Substitutions in an antibody Fv designed against a Bacteroidota RNA-binding protein

The target was an RNA-binding protein from Bacteroidota, possibly a single domain of it: MGAMSITDALKQVMESSGWKQRIHEIRLRRDWETIVGKTIARYTSELSLRSGRLTLGTSVAPLKQELHFAKDTIKANINEYYKETVVVEVIIR

The starting Fv, with VH and VL each numbered sequentially, was: VH: EVQLQQSGAELVRPGASVKLSCTASGFTRTVLFIHWVKQRPEQGLEWIGRIFRLLGNTRYAPKFQDKATITADTSSNTAYLQLSSLTSEDTAVYYCTRNLHIITPEFDYWGQGTTLTVSS VL: DIQMTQTTSSLSASLGDRVTISCRASQDVYNYLNWYQQKPDGTVKLLIYYADKLESGVPSRFSGSGSGTDYSLTISNLEQEDIATYFCQQASLRSATFGGGTKLEIK

Folding the sequences together gives this model.
């Protein structure tokens, strides 16, 4: 009974198999509206996370310009929300 | 108990500097942005600028770039507005306000305001 | 850069009336426009965000509309508590500019 918890065992499998990256993306999609607000979430047409690279897409041209200016702010906000480094680079499409 | 608590009223002489404070308390999420807004008596609201507390980066309205300096204490939930070379045109109520979201500021909580009087 | 204009600086109306407050931007703001209420005691409250979205806890008698450069706040069935000054605000982290305000008085 002093063995690793089921939660701890799942974490080890996720890290060793690359599932950690997929869990980060699923979690980010779940939390996206809370992090960026209803307006930005509504107009986010692409949201993906691969190897710490966050890709954000929008069909709203003025929003795309604002996203470009806010790349470092977006990265810092997401990493603060999770209290860990989830995003290392933001790409606006 | 959720609030932005601002420092008390100030009476200062022309040419001096003043530093106003805004402390966030009771919020369940980290307050990331603090904005400052000026309101002269019987007039409208003027956005001064903002700070993103995680990185310390600031942005100012052009009118205030040489007047205002916004800083934050990374170890507390406090932001500051410093105003320099004060004139009678700086007499106003100054509000701090926050937005939770990253890009488009919706100012959902406001401080009580700090009255600054610049008088000789 | 973006100028926000509220040409009506004060407005008188009766309890139960429907009033519309206008706001014009010097250029397209793509619905990034908010409305605020400032009570006589100085208290400021967000009413409407993204041109027409009602903030949580705000009575449904408040509504926003518009697009491009022209936006409006409508208050239906005026109540005594609606005595306030109403501000529009263009929402951008680069420049968040306010209109001059419209003071609403109830007869």

Every structure and binding outcome here came from computation rather than experiment.

The first round introduced VH H101N + T104N, and computationally this binder bound comparably to the starting design, which remained the reference. Both substitutions put a small polar amide in CDR-H3. Neither design could be placed reliably on the target, so there were no contacts to compare.

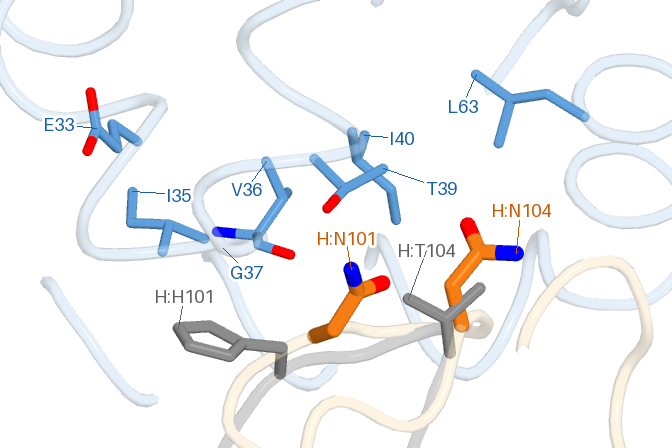
VH H101N + T104N near target Gly37, Thr39 and Ile40, with old side chains in gray, new ones in orange and target residues in blue. Here and below, any dashes link polar atoms that lie close in one sampled model; only those that persist from model to model count as bonds in the text.

Against the reference, the VH L55I + I102V variant lost on predicted affinity and was dropped. These were conservative hydrophobic exchanges in CDR-H2 and CDR-H3. The binding position remained uncertain, leaving the loss unexplained.

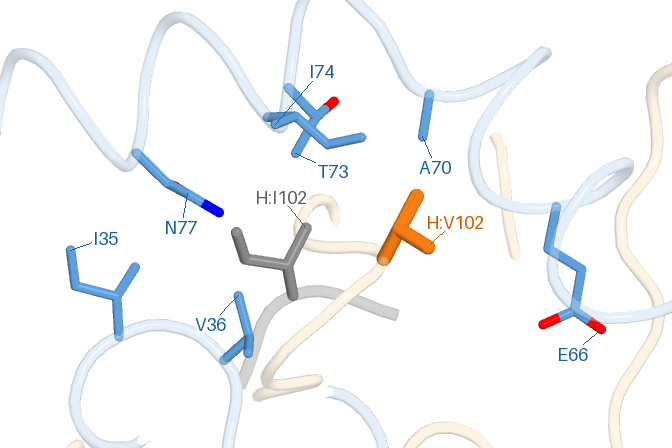
VH I102V with target Val36, Thr73, Ile74 and Asn77.

Against the target, the VH T30N + VL Y32F form was predicted to perform better than the reference, and replaced it. A defined interface now appeared. In CDR-H1, the amide of VH Asn30 hydrogen-bonded to target Glu80, while in CDR-L1, VL Phe32 lay against target Thr39 and Leu63. A ring without a hydroxyl may have suited that partly hydrophobic patch, though either substitution could have driven the gain.

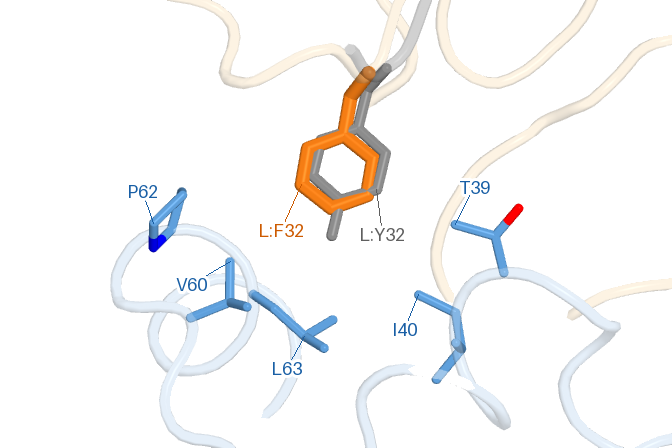
VL Y32F with target Thr39, Pro62 and Leu63.

With VH I103V + VL K53N, modelled affinity roughly matched the reference, which was kept. VH Ile103 in CDR-H3 had touched target Ile40 and Leu67, and the shorter valine retained only Ile40. In CDR-L2, asparagine removed the positive charge of VL Lys53 from beside target Arg42, which it only grazed. Lost packing and relieved repulsion may have cancelled out.

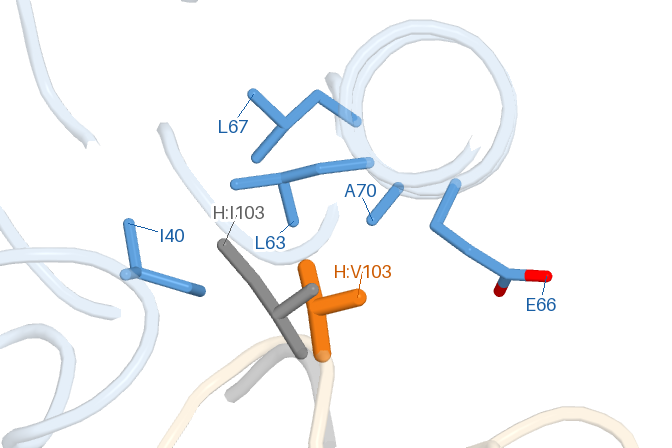
VH I103V with target Ile40, Leu63 and Leu67.

Per the model, binding after VH F33K + VL R94Y moved sharply downward, and the pair was discarded. VH Phe33 in CDR-H1 had rested on target Thr73, while VL Arg94 in CDR-L3 had formed a salt bridge with target Glu66 and lain against Phe69. The variant had no reliable placement. Lysine lacks the flat packing face of phenylalanine and tyrosine cannot form a salt bridge, so both were plausible causes.

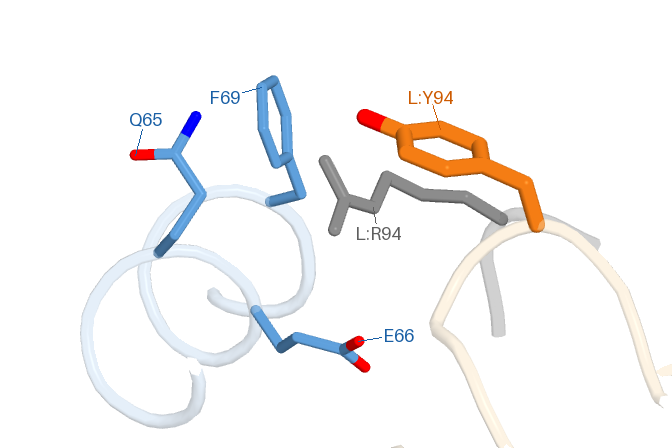
VL R94Y with target Gln65, Glu66 and Phe69.

For the VH H101N + VH I102E + VL L93Y variant, binding was expected to be stronger than the reference's, and all three substitutions were carried forward. VH residue 101 shifted from target Val36 and Gly37 to Ile40, and VH residue 102 from Val36, Ile74 and Asn77 to Thr73. VL residue 93 only brushed target Glu66, before and after.

Unchanged residues gained contacts too: VH Arg29 hydrogen-bonded to the backbone of target Ile35, VH Leu100 met Gly37, and VH Ile103 reached Ala70. Since the new glutamate formed no salt bridge, the benefit may have come from CDR-H3 settling differently against the target helices.

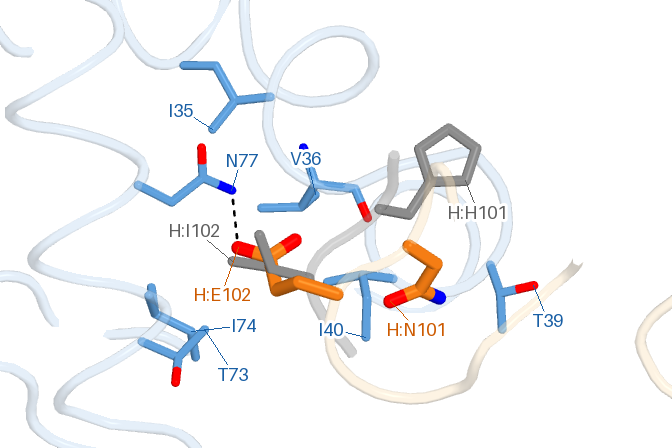
VH I102E + H101N with target Val36, Ile40, Thr73 and Asn77.

Computationally, the binder carrying VH L32Y + T104N bound very unfavorably compared with the reference and was set aside. VH Leu32 in CDR-H1 had sat against target Asn77 and Glu80, whereas VH Thr104 had only skimmed target Thr39. No dependable pose remained. Crowding by the larger tyrosine was a reasonable suspicion, but the pair could not establish it.

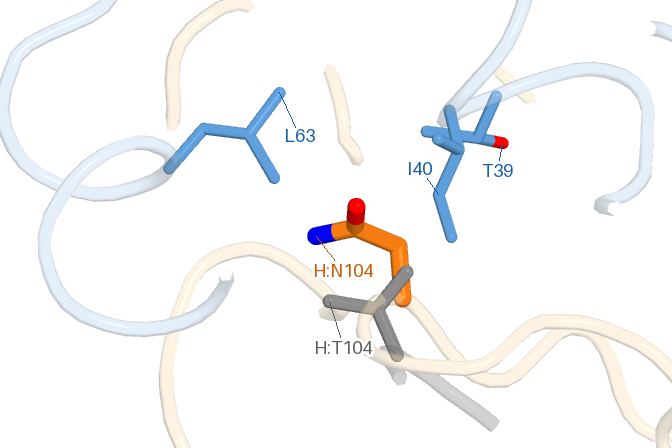
VH T104N with target Thr39, Ile40 and Leu63.

Against the reference, the VH L32Y + L100V + N101D variant lost heavily on predicted affinity and was not kept. Besides replacing VH Leu32, it shortened the side chain on target Gly37 and put a charge where VH Asn101 had met target Ile40. The model again could not settle on a placement. The shared tyrosine strengthened the suspicion about VH position 32.

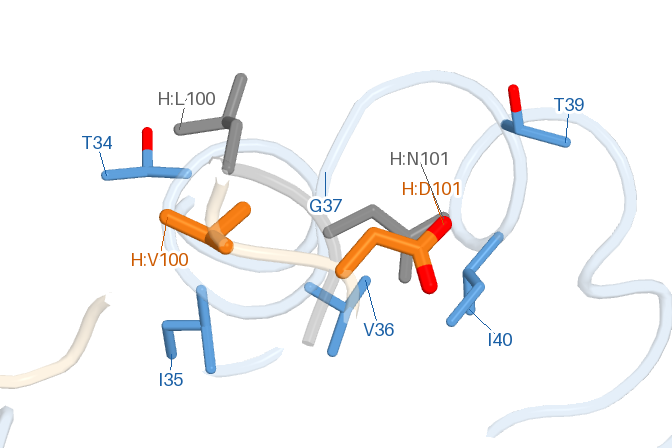
VH L100V + N101D with target Val36, Gly37 and Ile40.

Against the target, the VH L54E + I103N form was predicted to perform far worse than the reference, which stood. VH Leu54 in CDR-H2 had touched target Ala76 and Glu80, and VH Ile103 had nestled among Ile40, Glu66, Leu67 and Ala70. The variant's position was unresolved. A glutamate near target Glu80 risked repulsion, and an amide was probably a poor match for the largely hydrophobic site of VH Ile103.

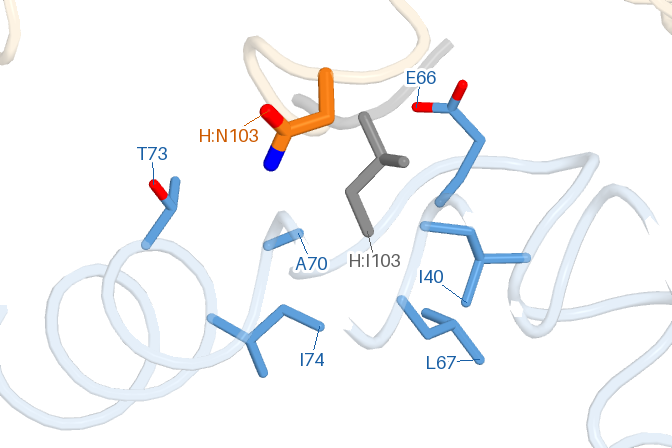
VH I103N with target Ile40, Glu66, Leu67 and Ala70.

With VH N30Y + E106N, modelled affinity decreased steeply relative to the reference, and both substitutions were dropped. VH Asn30 had hydrogen-bonded to target Glu80, and VH Glu106 in CDR-H3 to target Thr39. The variant had no trustworthy pose. Both replacements can form hydrogen bonds, but their different reach may have put these partners out of alignment.

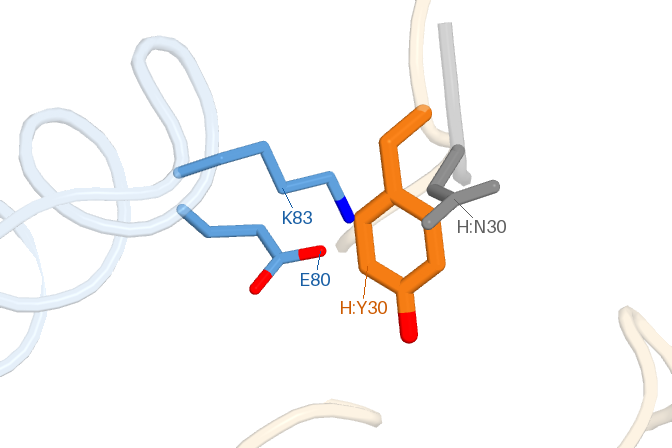
VH N30Y with target Glu80 and Lys83.

Per the model, binding after VH L100V + N101D + E102V moved downward, so the reference stayed. VH Val100 only skimmed target residues 34 to 37, where leucine had rested on Gly37. VH Asp101 left target Ile40 for Gly37 and hydrogen bonds to the backbone of Lys38 and Thr39. VH Val102 kept target Thr73 and added packing and a backbone hydrogen bond with Val36. VH Arg29 gained a bond to the target Thr34 backbone, but VH Ile103 lost Ala70.

The extra hydrogen bonds apparently did not make up for the altered packing. Because VH L100V + N101D allowed a defined pose here, VH L32Y became the likelier cause of its loss in the eighth round.

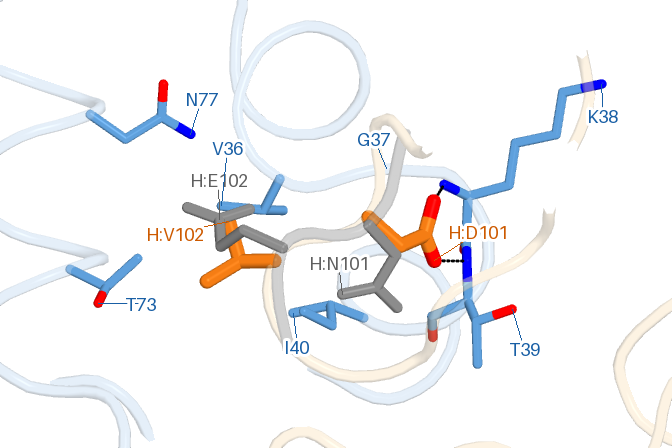
VH N101D + E102V with target Val36, Gly37, Lys38, Thr39 and Thr73.

For the VH R29N + VH N30D + VL Y30R variant, binding was expected to be weaker than the reference's, and it went no further. VH Arg29 in CDR-H1 had hydrogen-bonded to target Asn77 and the backbones of Ile35 and Asn77, formed a salt bridge with Glu80, and lain against Tyr81. Asparagine kept only Tyr81. VH Asp30 paired with target Lys83 but brought a like charge close to Glu80. VL Arg30 kept tyrosine's contact with target Pro62 and added a salt bridge to Glu66, while VH Leu55 lost Ala76. The new ion pairs seemingly could not replace the VH Arg29 network.

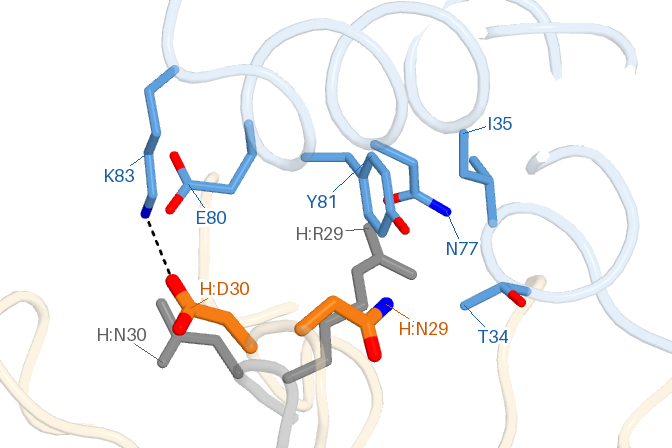
VH R29N + N30D with target Ile35, Asn77, Glu80, Tyr81 and Lys83.

Computationally, the binder carrying VH F52L + VL F32Y bound much less favorably than the reference and was discarded. VH Phe52 in CDR-H2 had covered target Thr73 and Ala76, and VL Phe32 had met Thr39 and Leu63. Restoring the VL tyrosine coincided with an uncertain pose, as at the start. That fitted a preference for phenylalanine there, although losing the VH ring could also have been responsible.

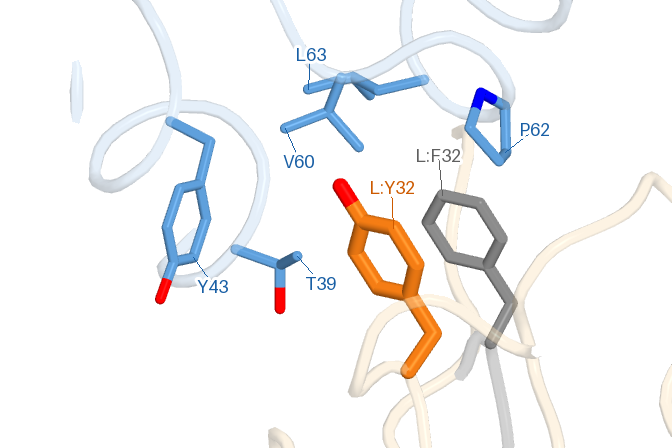
VL F32Y with target Thr39, Tyr43 and Leu63.

Against the reference, the VH R29Y + I103W variant lost on predicted affinity and was left behind. VH Tyr29 touched target Thr34 and Tyr81 but made none of arginine's polar bonds. VH Trp103 kept target Ile40 and Ala70 while trading Glu66 and Leu67 for Thr73 and Ile74, and VH Leu55 lost Ala76. The large rings found surfaces to cover, but probably without recovering what arginine had supplied.

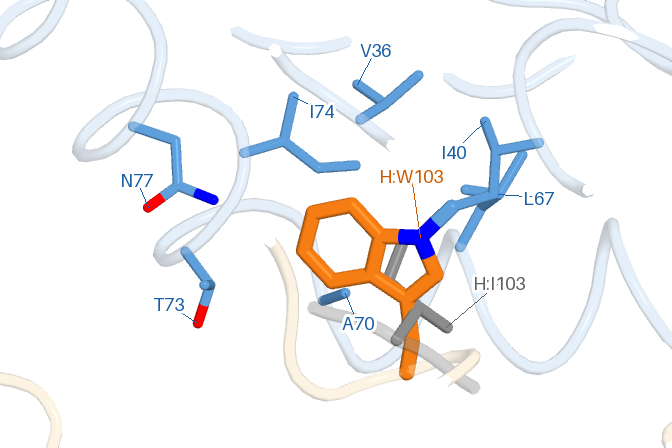
VH I103W with target Ile40, Ala70, Thr73 and Ile74.

Against the target, the VH R29H + F52R + N101W form was predicted to perform much worse than the reference, which was retained. VH His29 merely rested on target Thr34 and Tyr81. VH Arg52 gave up phenylalanine's packing on target Thr73 and Ala76 to bond with Asn77 and Glu80. VH Trp101 spread from target Ile40 to Val36, Thr73, Ile74 and Asn77.

VH Glu106 and VL Glu55 gained contacts with target Lys38, but VH Asn30 lost its bond to Glu80, and VH Leu54 and Leu55 left Ala76. The bulky tryptophan may have displaced neighboring loops, and supplying an arginine from another position did not rescue this combination.

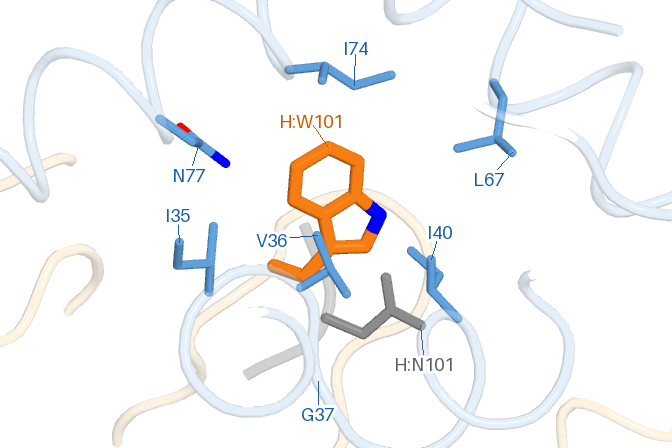
VH N101W with target Val36, Ile40, Ile74 and Asn77.

With VH R29K + VL S56N, modelled affinity decreased greatly relative to the reference, and the pair was dropped. VL residue 56 in CDR-L2 made no steady contact in either form, pointing toward the VH substitution. VH Lys29 made only a hydrogen bond to the target Tyr81 backbone, and VH Asn30 lost its bond to Glu80. Positive charge alone seemed insufficient, since lysine lacks the flat guanidinium group that lets arginine engage several partners at once.

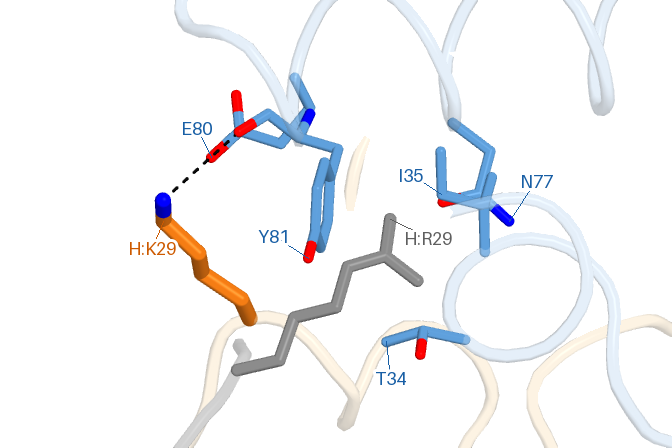
VH R29K with target Ile35, Asn77, Glu80 and Tyr81.

Per the model, binding after VH L54A + I103V moved upward, making this the new reference. VH Ala54 only grazed target Ala76, where leucine had touched Ala76 and Glu80. VH Val103 kept target Ile40, Glu66 and Leu67 but released Ala70. Meanwhile, VH Asn30 added packing against target Glu80, VH Phe52 reached Asn77, and VL Ser56 hydrogen-bonded to Lys38. Smaller side chains may have let their neighbors fit more closely. VH I103V had been part of a tie in the fourth round, but on a different background, so the credit could not be divided.

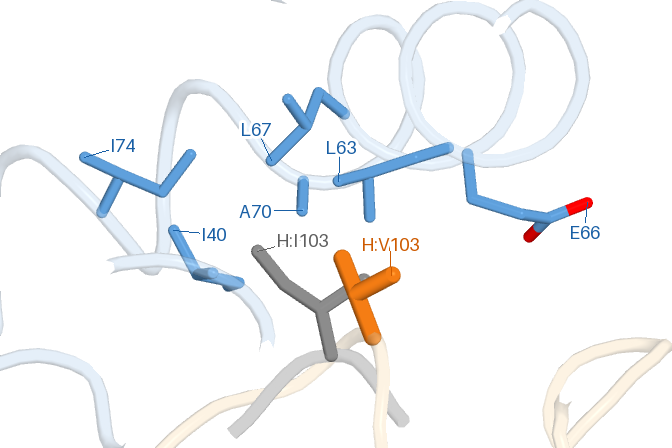
VH I103V with target Ile40, Glu66, Leu67 and Ala70.

For the VH L32H + VL K53D variant, binding was expected to be far weaker than the reference's, and it was not adopted. VH His32 kept leucine's contact with target Glu80 but lost Asn77. Nearby, VH Arg29 lost its Glu80 salt bridge and its bond to the Asn77 backbone, and VH Asn30 lost its packing on Glu80. VL Asp53 removed the like charge beside target Arg42 but, unlike lysine, scarcely reached it and formed no salt bridge. As with tyrosine, a ring at VH position 32 may have disturbed CDR-H1.

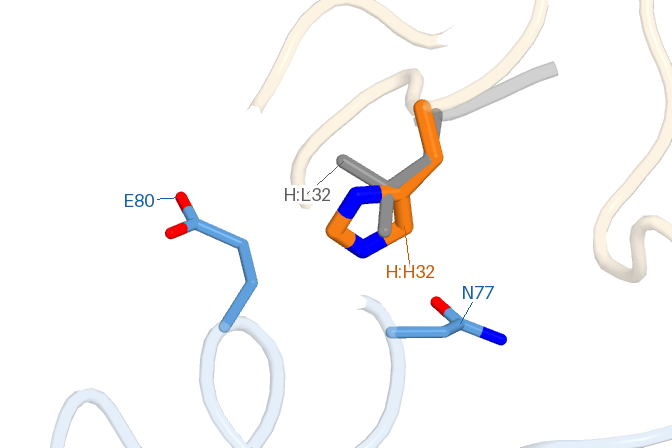
VH L32H with target Asn77 and Glu80.

The best design overall came from the seventeenth round and carried VH T30N + L54A + H101N + I102E + I103V with VL Y32F + L93Y. It was predicted to bind far better than the start, with a moderately confident interface. Its sequence was: VH: EVQLQQSGAELVRPGASVKLSCTASGFTRNVLFIHWVKQRPEQGLEWIGRIFRALGNTRYAPKFQDKATITADTSSNTAYLQLSSLTSEDTAVYYCTRNLNEVTPEFDYWGQGTTLTVSS VL: DIQMTQTTSSLSASLGDRVTISCRASQDVYNFLNWYQQKPDGTVKLLIYYADKLESGVPSRFSGSGSGTDYSLTISNLEQEDIATYFCQQASYRSATFGGGTKLEIK

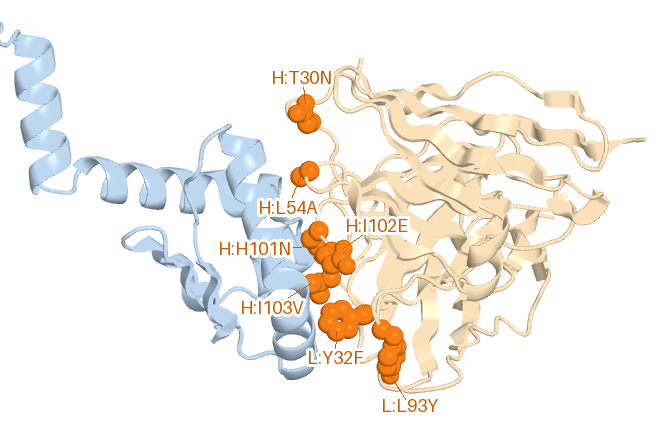
The final complex, with the target in pale blue, the binder in pale orange and side chains that differ from the start as orange spheres.

The predictions favored a polar anchor around target Ile35, Asn77, Glu80 and Tyr81, supplied by VH Arg29 and supported by neutral Asn30 and aliphatic Leu32. Along the target helix bearing Ala70, Thr73 and Ala76, they favored aromatic VH Phe52, with Leu55 and Glu102 also packing and a small alanine at position 54. In CDR-H3, the preferred arrangement put VH Leu100 and Asn101 against target Val36, Gly37 and Ile40, a modest branched hydrophobe at position 103 against Ile40 and Leu67, and Glu106 in a hydrogen bond with Thr39.

On VL, they favored Phe32 against target Leu63 and Arg94 paired with Glu66. VL Tyr30, Tyr49 and Tyr50 extended the packing to target Pro62, Lys38, Thr39 and Tyr43, and VL Ser56 bonded to Lys38.

The predictions most consistently disfavored replacing VH Arg29, even with lysine, and putting a ring at VH position 32. They also cautioned against acidic side chains near target Glu80, tryptophan at VH position 101 or 103, and a polar residue at VH position 103. Since every substitution was tested in combination, these preferences remained inferences.